The target was an Agenet domain-containing protein from Pentapetalae, possibly just one domain of it.

Target sequence: MRPPRKRVDFSRGDKVEICSNEEGFLGSYYPATVVSRLDNGLYVVRYDTLLEDDASFQPLTETLFPKELRPHPPRVPRTHFALHQCVDAFDNDGWWLGQITGKKDGEHYYVYFSTTNEEIAYHVSGIRVHHEWSHGEWVLSN

Starting binder: MSKLKLRILQKGLHNYAGSPIGEIETIKKLSKMFSKEKIIEVVEERIEELEEFINGENPEDEEYRSPENIVKAEEALKRLKALLEILKQ

The two are predicted to dock like this:
Amino acid sequence: MRPPRKRVDFSRGDKVEICSNEEGFLGSYYPATVVSRLDNGLYVVRYDTLLEDDASFQPLTETLFPKELRPHPPRVPRTHFALHQCVDAFDNDGWWLGQITGKKDGEHYYVYFSTTNEEIAYHVSGIRVHHEWSHGEWVLSN
Amino acid sequence: MSKLKLRILQKGLHNYAGSPIGEIETIKKLSKMFSKEKIIEVVEERIEELEEFINGENPEDEEYRSPENIVKAEEALKRLKALLEILKQ
């Protein structure tokens, strides 16, 4: 017997991330804040860094299904990452899933992205431990 | 296409067009994320917006139409038109 699915509702002001399943965006997580929950169960969010256009100061907003959102993951302070550790690297205004493949220097690590077959160096401040959100629970990767 | 995905493409093309060199690496990155057809579509929309700005067709643009900004818009337009030619063959 499969355990029941845990339902998670978000409230105005909650810090969330957008988990896009669109082509080219799988494994990306874009920080946002919940603006409102609509009567039909959809959420309006505003993105934390993206703007409506290049001349605007208005944050980008979008109406999304609940399944496209996850809570902001736990903050895990760290100064070091292990070889092959699953991490997210911040690039293009969002977090992108990859794996540690080496250390460039004291403050930079190489991250490999299997989707594009690229290895890119990032400063530690732009890297975080990867967490999966599944059925209302955080699941550690590795 | 979601607003998120569209906005990322628009921002990338804006940054490309605003660079004095017009970095090819930016376009290579966008090509890994977006189809050629979608890139062409958004480039064409941006060209139209720049032409409207340069020609003074939108009253909302008036306070931003300094001589320096018009020159920047003309340079961005030139770069995007060249890119469009490459994308269309």
């Amino acid at each position: 017997m499969r355990p029941p699915r845990k339902r998670v509702d978000f409230s105005r002001g909650d810090k969330v991330e957008i988990c896009s399943n669109e082509e080219g965006f799988l494994g990306s997580y874009y920080p946002a804040t919940v603006v409102s929950r609509l009567d039909n169960g959809l959420y309006v969010v505003r993105y934390d860094t993206l703007l409506e256009d290049d001349a605007s100061f208005q944050p980008l907003t979008e109406t999304l299904f609940p399944k496209e959102l996850r809570p902001h993951p736990p903050r895990v302070p760290r100064t070091h990452f292990a070889l092959h550790q699953c991490v997210d690297a911040f690039d293009n205004d969002g977090w992108w899933l990859g794996q540690i493949t080496g250390k460039k220097d004291g403050e930079h690590y190489y991250v490999y992205f299997s989707t594009t077959n690229e290895e890119i160096a990032y400063h530690v401040s732009g890297i975080r431990v990867h967490h999966e959100w599944s059925h209302g629970e955080w699941v550690l990767s590795n | 296409m979601s607003k998120l995905k569209l906005r990322i493409l628009q921002k990338g093309l804006h940054n490309y067009a605003g660079s004095p060199i017009g970095e090819i690496e930016t376009i290579k990155k966008l090509s890994k994320m977006f189809s050629k057809e979608k890139i062409i579509e958004v480039v064409e929309e941006r060209i139209e917006e720049l032409e409207e700005f340069i020609n003074g067709e939108n009253p909302e643009d008036e306070e931003y139409r300094s001589p320096e900004n018009i020159v920047k818009a003309e340079e961005a337009l030139k770069r995007l038109k060249a890119l469009l030619e490459i994308l269309k063959q």

All structures and effects described here were computed, and none was confirmed by experiment.

## Design 1: K38Q

K38Q, in the binder's third helix, was predicted to stabilize the complex. Neither lysine nor glutamine kept any contact with the target, so the interface offered no explanation. The mutation entered the parent sequence.

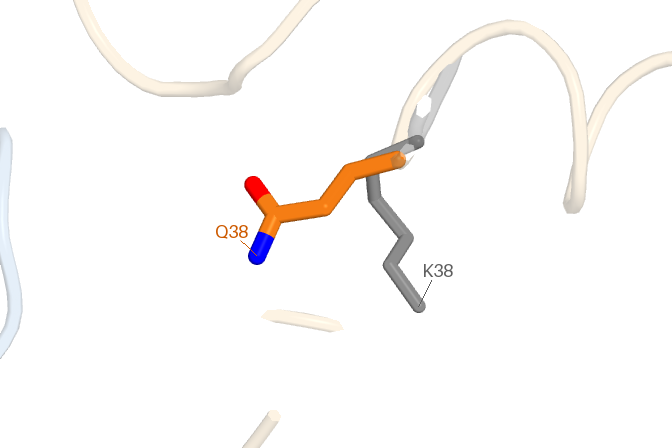
K38Q, with no target residue near enough to draw; close-ups show old side chains in gray, new ones in orange and target residues in blue. Each close-up shows one of several predicted models, with close polar atoms joined by dashes; a bond that most other predictions lack is treated as absent in the text.

## Design 2: K5E

With K5E, in the first helix, predicted binding was far weaker. K5 had rested against target E22 and F25 and hydrogen-bonded to the backbone of E23. The variant could not be placed reliably, probably because glutamate brought negative charge to an already acidic loop.

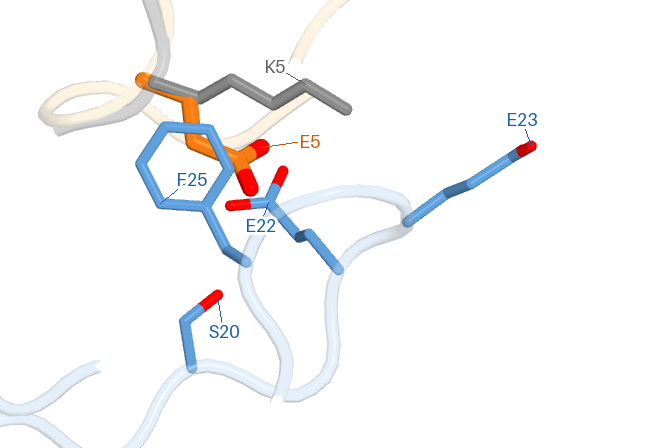
K5E overlaid on the parent pose, near target E22, E23 and F25.

## Design 3: L4Q

L4Q, one position earlier, was predicted to be severely damaging. L4 had nestled against target Y30 and Y47 while its backbone hydrogen-bonded to E62. With glutamine the binding mode became uncertain, suggesting that these aromatic rings suited a hydrocarbon better than a polar amide.

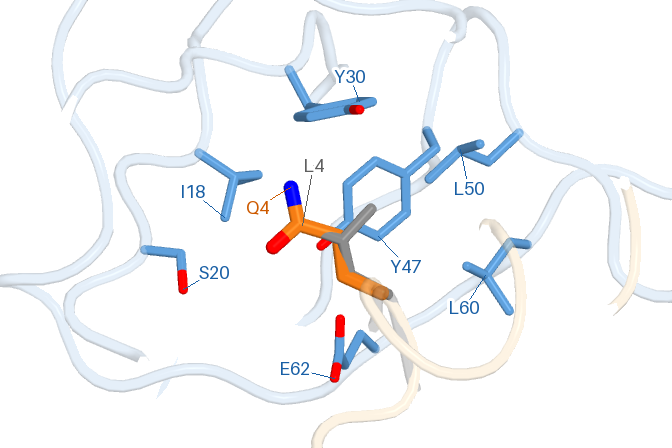
L4Q among target Y30, Y47, L50 and E62.

## Design 4: K3Y and H14L

Computed binding fell steeply with K3Y and H14L, both in the first helix. K3 had formed a salt bridge with target E52, hydrogen-bonded to T61's backbone and lain along L60 and E62, while H14 had touched D54. No dependable arrangement emerged. Losing the lysine's charge was a plausible cause, but the mutations could not be separated.

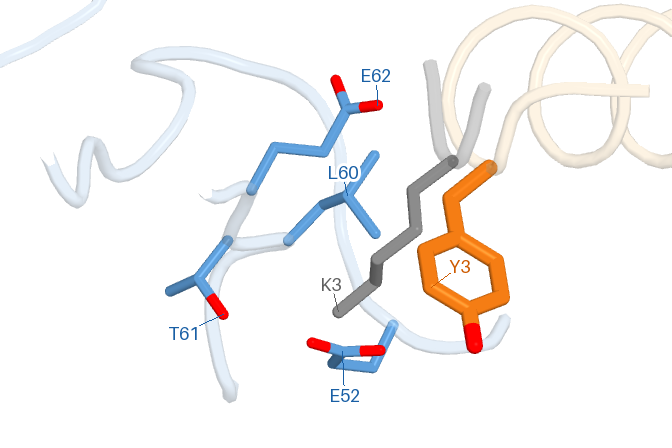
K3Y beside target E52, L60, T61 and E62.

## Design 5: F34L

F34L, in the loop after the second helix, was expected to give a much weaker binder. F34 had leaned on target F25, and the variant had no well-defined position on the target. Leucine preserved hydrophobicity, so the ring's size or flat face may have mattered.

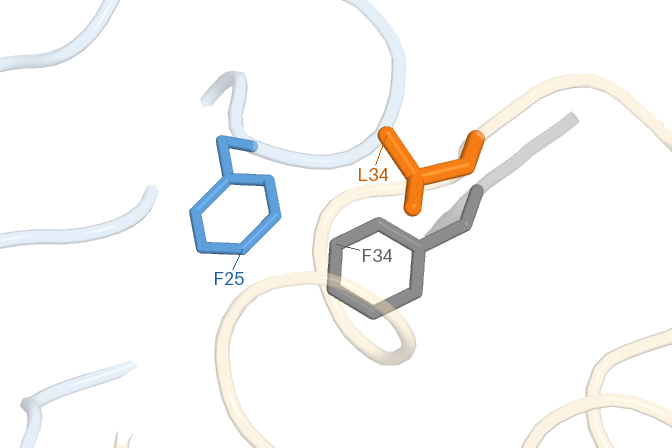
F34L superimposed on the parent pose, with target F25.

## Design 6: I24E

Computed binding went up with I24E, in the second helix. Neither residue engaged the target steadily, although binder M33 gained a contact with target N92. Any benefit was presumably indirect. I24E joined K38Q in the parent sequence.

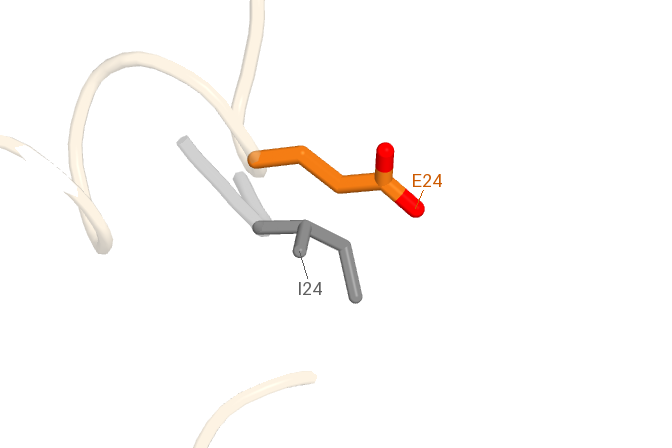
I24E, with no target residue close enough to show.

## Design 7: M33Y and F34I

Together, M33Y and F34I, at the end of the second helix, were predicted to destabilize the complex greatly. M33 had fitted against target F25, N92 and W96, and F34 against F25. The variant's placement was unreliable. Removing F34's ring might have sufficed, as in design 5, which left the tyrosine's effect unknown.

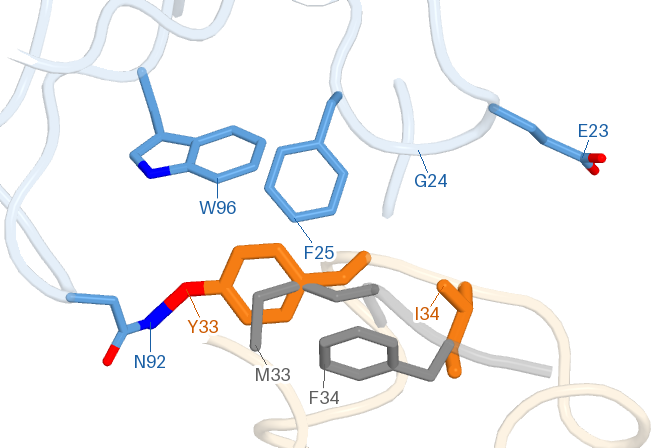
M33Y and F34I near target F25, N92 and W96.

## Design 8: L4I and H14F

Predicted binding was weaker with L4I and H14F in the first helix. I4 still met target Y30 and Y47 and added L50, but the backbone hydrogen bond to E62 disappeared. F14 still touched D54, and binder R7 gained contacts with target E52. Isoleucine's branching may have shifted the backbone, though phenylalanine beside an aspartate could also have been responsible.

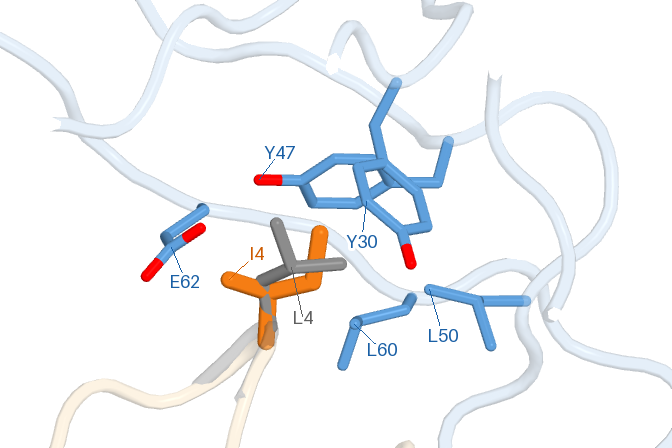
L4I with target Y30, Y47, L50 and E62.

## Design 9: K5L and F34L

Pairing K5L in the first helix with the loop mutation F34L sent computed binding sharply down. Both original residues had touched target F25, and leucine could not reproduce K5's hydrogen bond to E23. No credible binding mode remained, but F34L had done that alone, so little could be concluded about K5L.

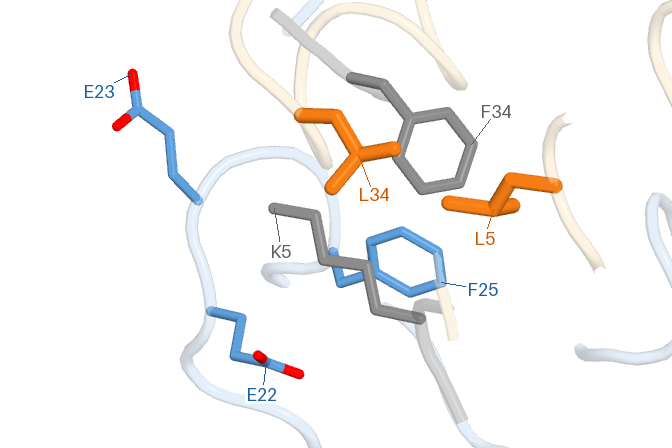
K5L and F34L laid over the parent pose, near target E22, E23 and F25.

## Design 10: M1K and K3Y

M1K and K3Y, at the binder's N-terminal end, made predicted binding much weaker. M1 had only grazed target E22, whereas K3 had paired with E52 and hydrogen-bonded to T61. The complex again lacked a trustworthy geometry. Suspicion fell on K3Y, shared with design 4, although it was never tested alone.

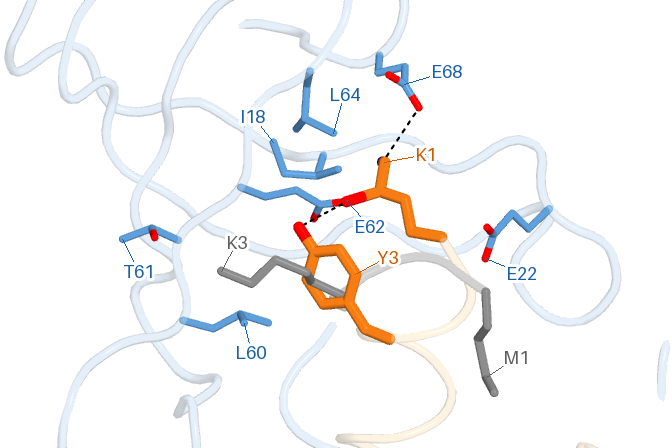
M1K and K3Y near target E22, T61 and E62.

## Design 11: K11I and K32R

K11I in the first helix and K32R in the second were predicted to be advantageous together. I11 gave up the salt bridge to target D93 and only brushed that residue and L50. R32 kept the lysine's contact with target T116 and salt bridge to E118. Elsewhere, binder H14 gained a hydrogen bond to target D54, and R7 settled against E52. The D93 pairing thus looked dispensable. Neither mutation could be credited alone, and both passed into the parent sequence.

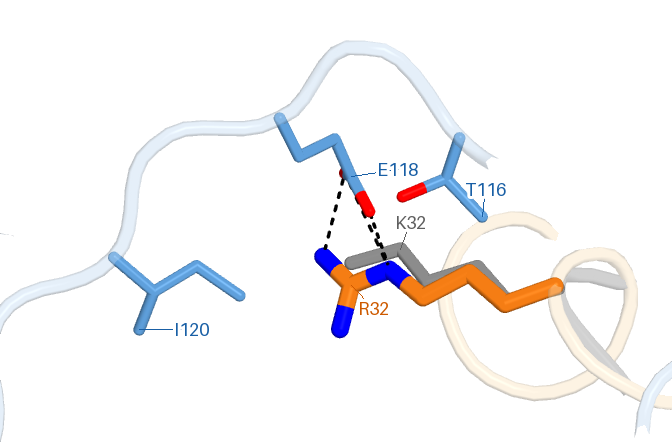
K32R beside target T116, E118 and I120.

## Design 12: N15K and E75K

N15K in the first helix, combined with E75K in the fifth, was expected to yield a weaker binder. Neither position held a contact with the target before or after, so the contacts did not explain the loss.

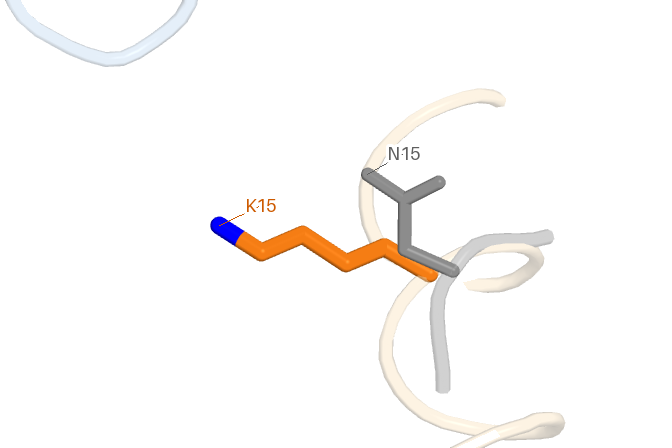
N15K, with no target residue within drawing range.

## Design 13: N15K and G18N

N15K with G18N, both in the first helix, was predicted to be tolerated, leaving computed binding about level. Old and new residues alike made no lasting contact with the target. The parent sequence was retained.

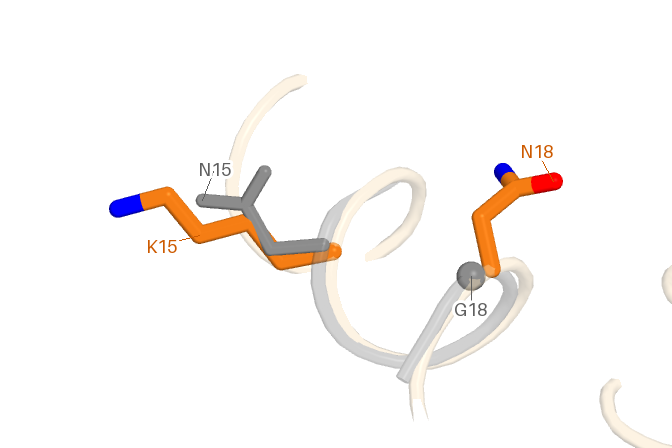
N15K and G18N, with no target residue near enough to appear.

## Design 14: N15K

On its own, N15K lowered computed binding, again without engaging the target and for no evident reason. It could therefore have accounted for the loss in design 12, and G18N may have offset it in design 13.

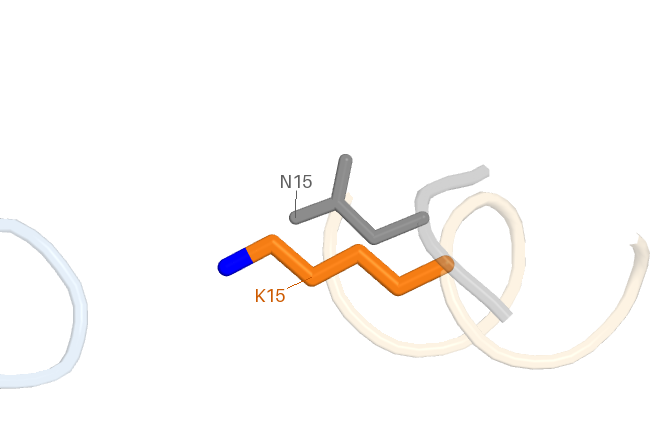
N15K, with no target residue close enough to draw.

## Design 15: K5Q and R32K

K5Q in the first helix and the reversion R32K in the second were predicted to be highly damaging. K32 preserved the contacts with target T116 and E118. Q5 still lay against target E22 and F25 but lost the hydrogen bond to E23. The hydrogen bonds from binder S2 to target E22, and from binder L4 to target E62, also vanished. These losses clustered around K5Q, making it the likelier cause, though it was not isolated.

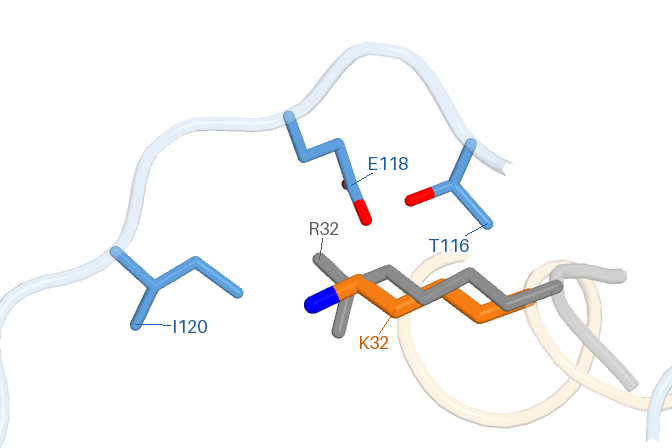
R32K next to target T116, E118 and I120.

## Design 16: R7E

R7E, in the first helix, was predicted to destabilize the complex severely. R7 had stretched along target E52, D53 and L60, hydrogen-bonding to the backbones of L51 and D53 and forming a salt bridge with D54. Glutamate could not donate those bonds and was probably repelled by this acidic loop. The variant's position was left unresolved.

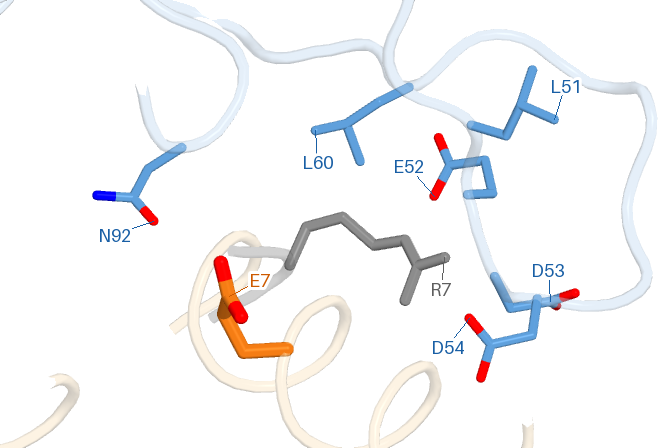
R7E overlaid on the parent pose, near target L51, E52, D53 and D54.

## Design 17: R32E

Predicted binding was far weaker with R32E, in the second helix. R32 had rested on target T116 and paired with E118, and no convincing complex survived its replacement. Lysine and arginine had both made that salt bridge, so positive charge appeared to be the requirement.

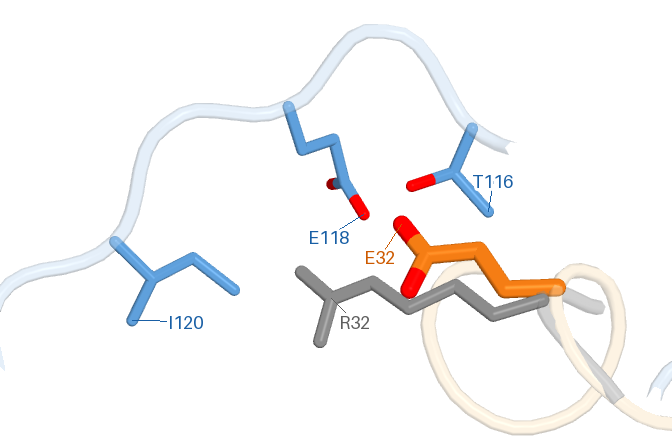
R32E superimposed on the parent pose, beside target T116, E118 and I120.

## What the target wanted

The best sequence was design 11, carrying K11I, I24E, K32R and K38Q, with a confidently modelled interface and far stronger predicted binding than the start.

Final binder: MSKLKLRILQIGLHNYAGSPIGEEETIKKLSRMFSKEQIIEVVEERIEELEEFINGENPEDEEYRSPENIVKAEEALKRLKALLEILKQ

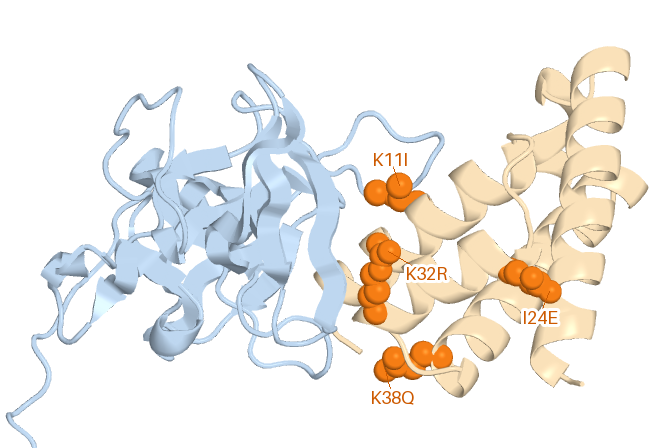
The final complex, with the target in pale blue, the binder in pale orange and the mutated side chains as orange spheres.

The predictions favored positive side chains facing the target's acidic patches: binder K5 at E22 and E23, R7 at the loop from L51 to D54, arginine or lysine at position 32 against E118, and probably K3 at E52. They also favored well-fitted hydrophobic residues, with binder L4 against target Y30 and Y47 and an aromatic F34 against F25. Binder I8 and M33 shared that contact with F25, while S2 and H14 hydrogen-bonded to target E22 and D54, but none of these was tested individually.

The changes to avoid, by these predictions, were glutamate at binder positions 5, 7 or 32, a polar residue at 4, loss of the ring at 34 and, less severely, N15K alone. The computed gains all left the central contacts intact and came from mutations at the edge of the interface or outside it.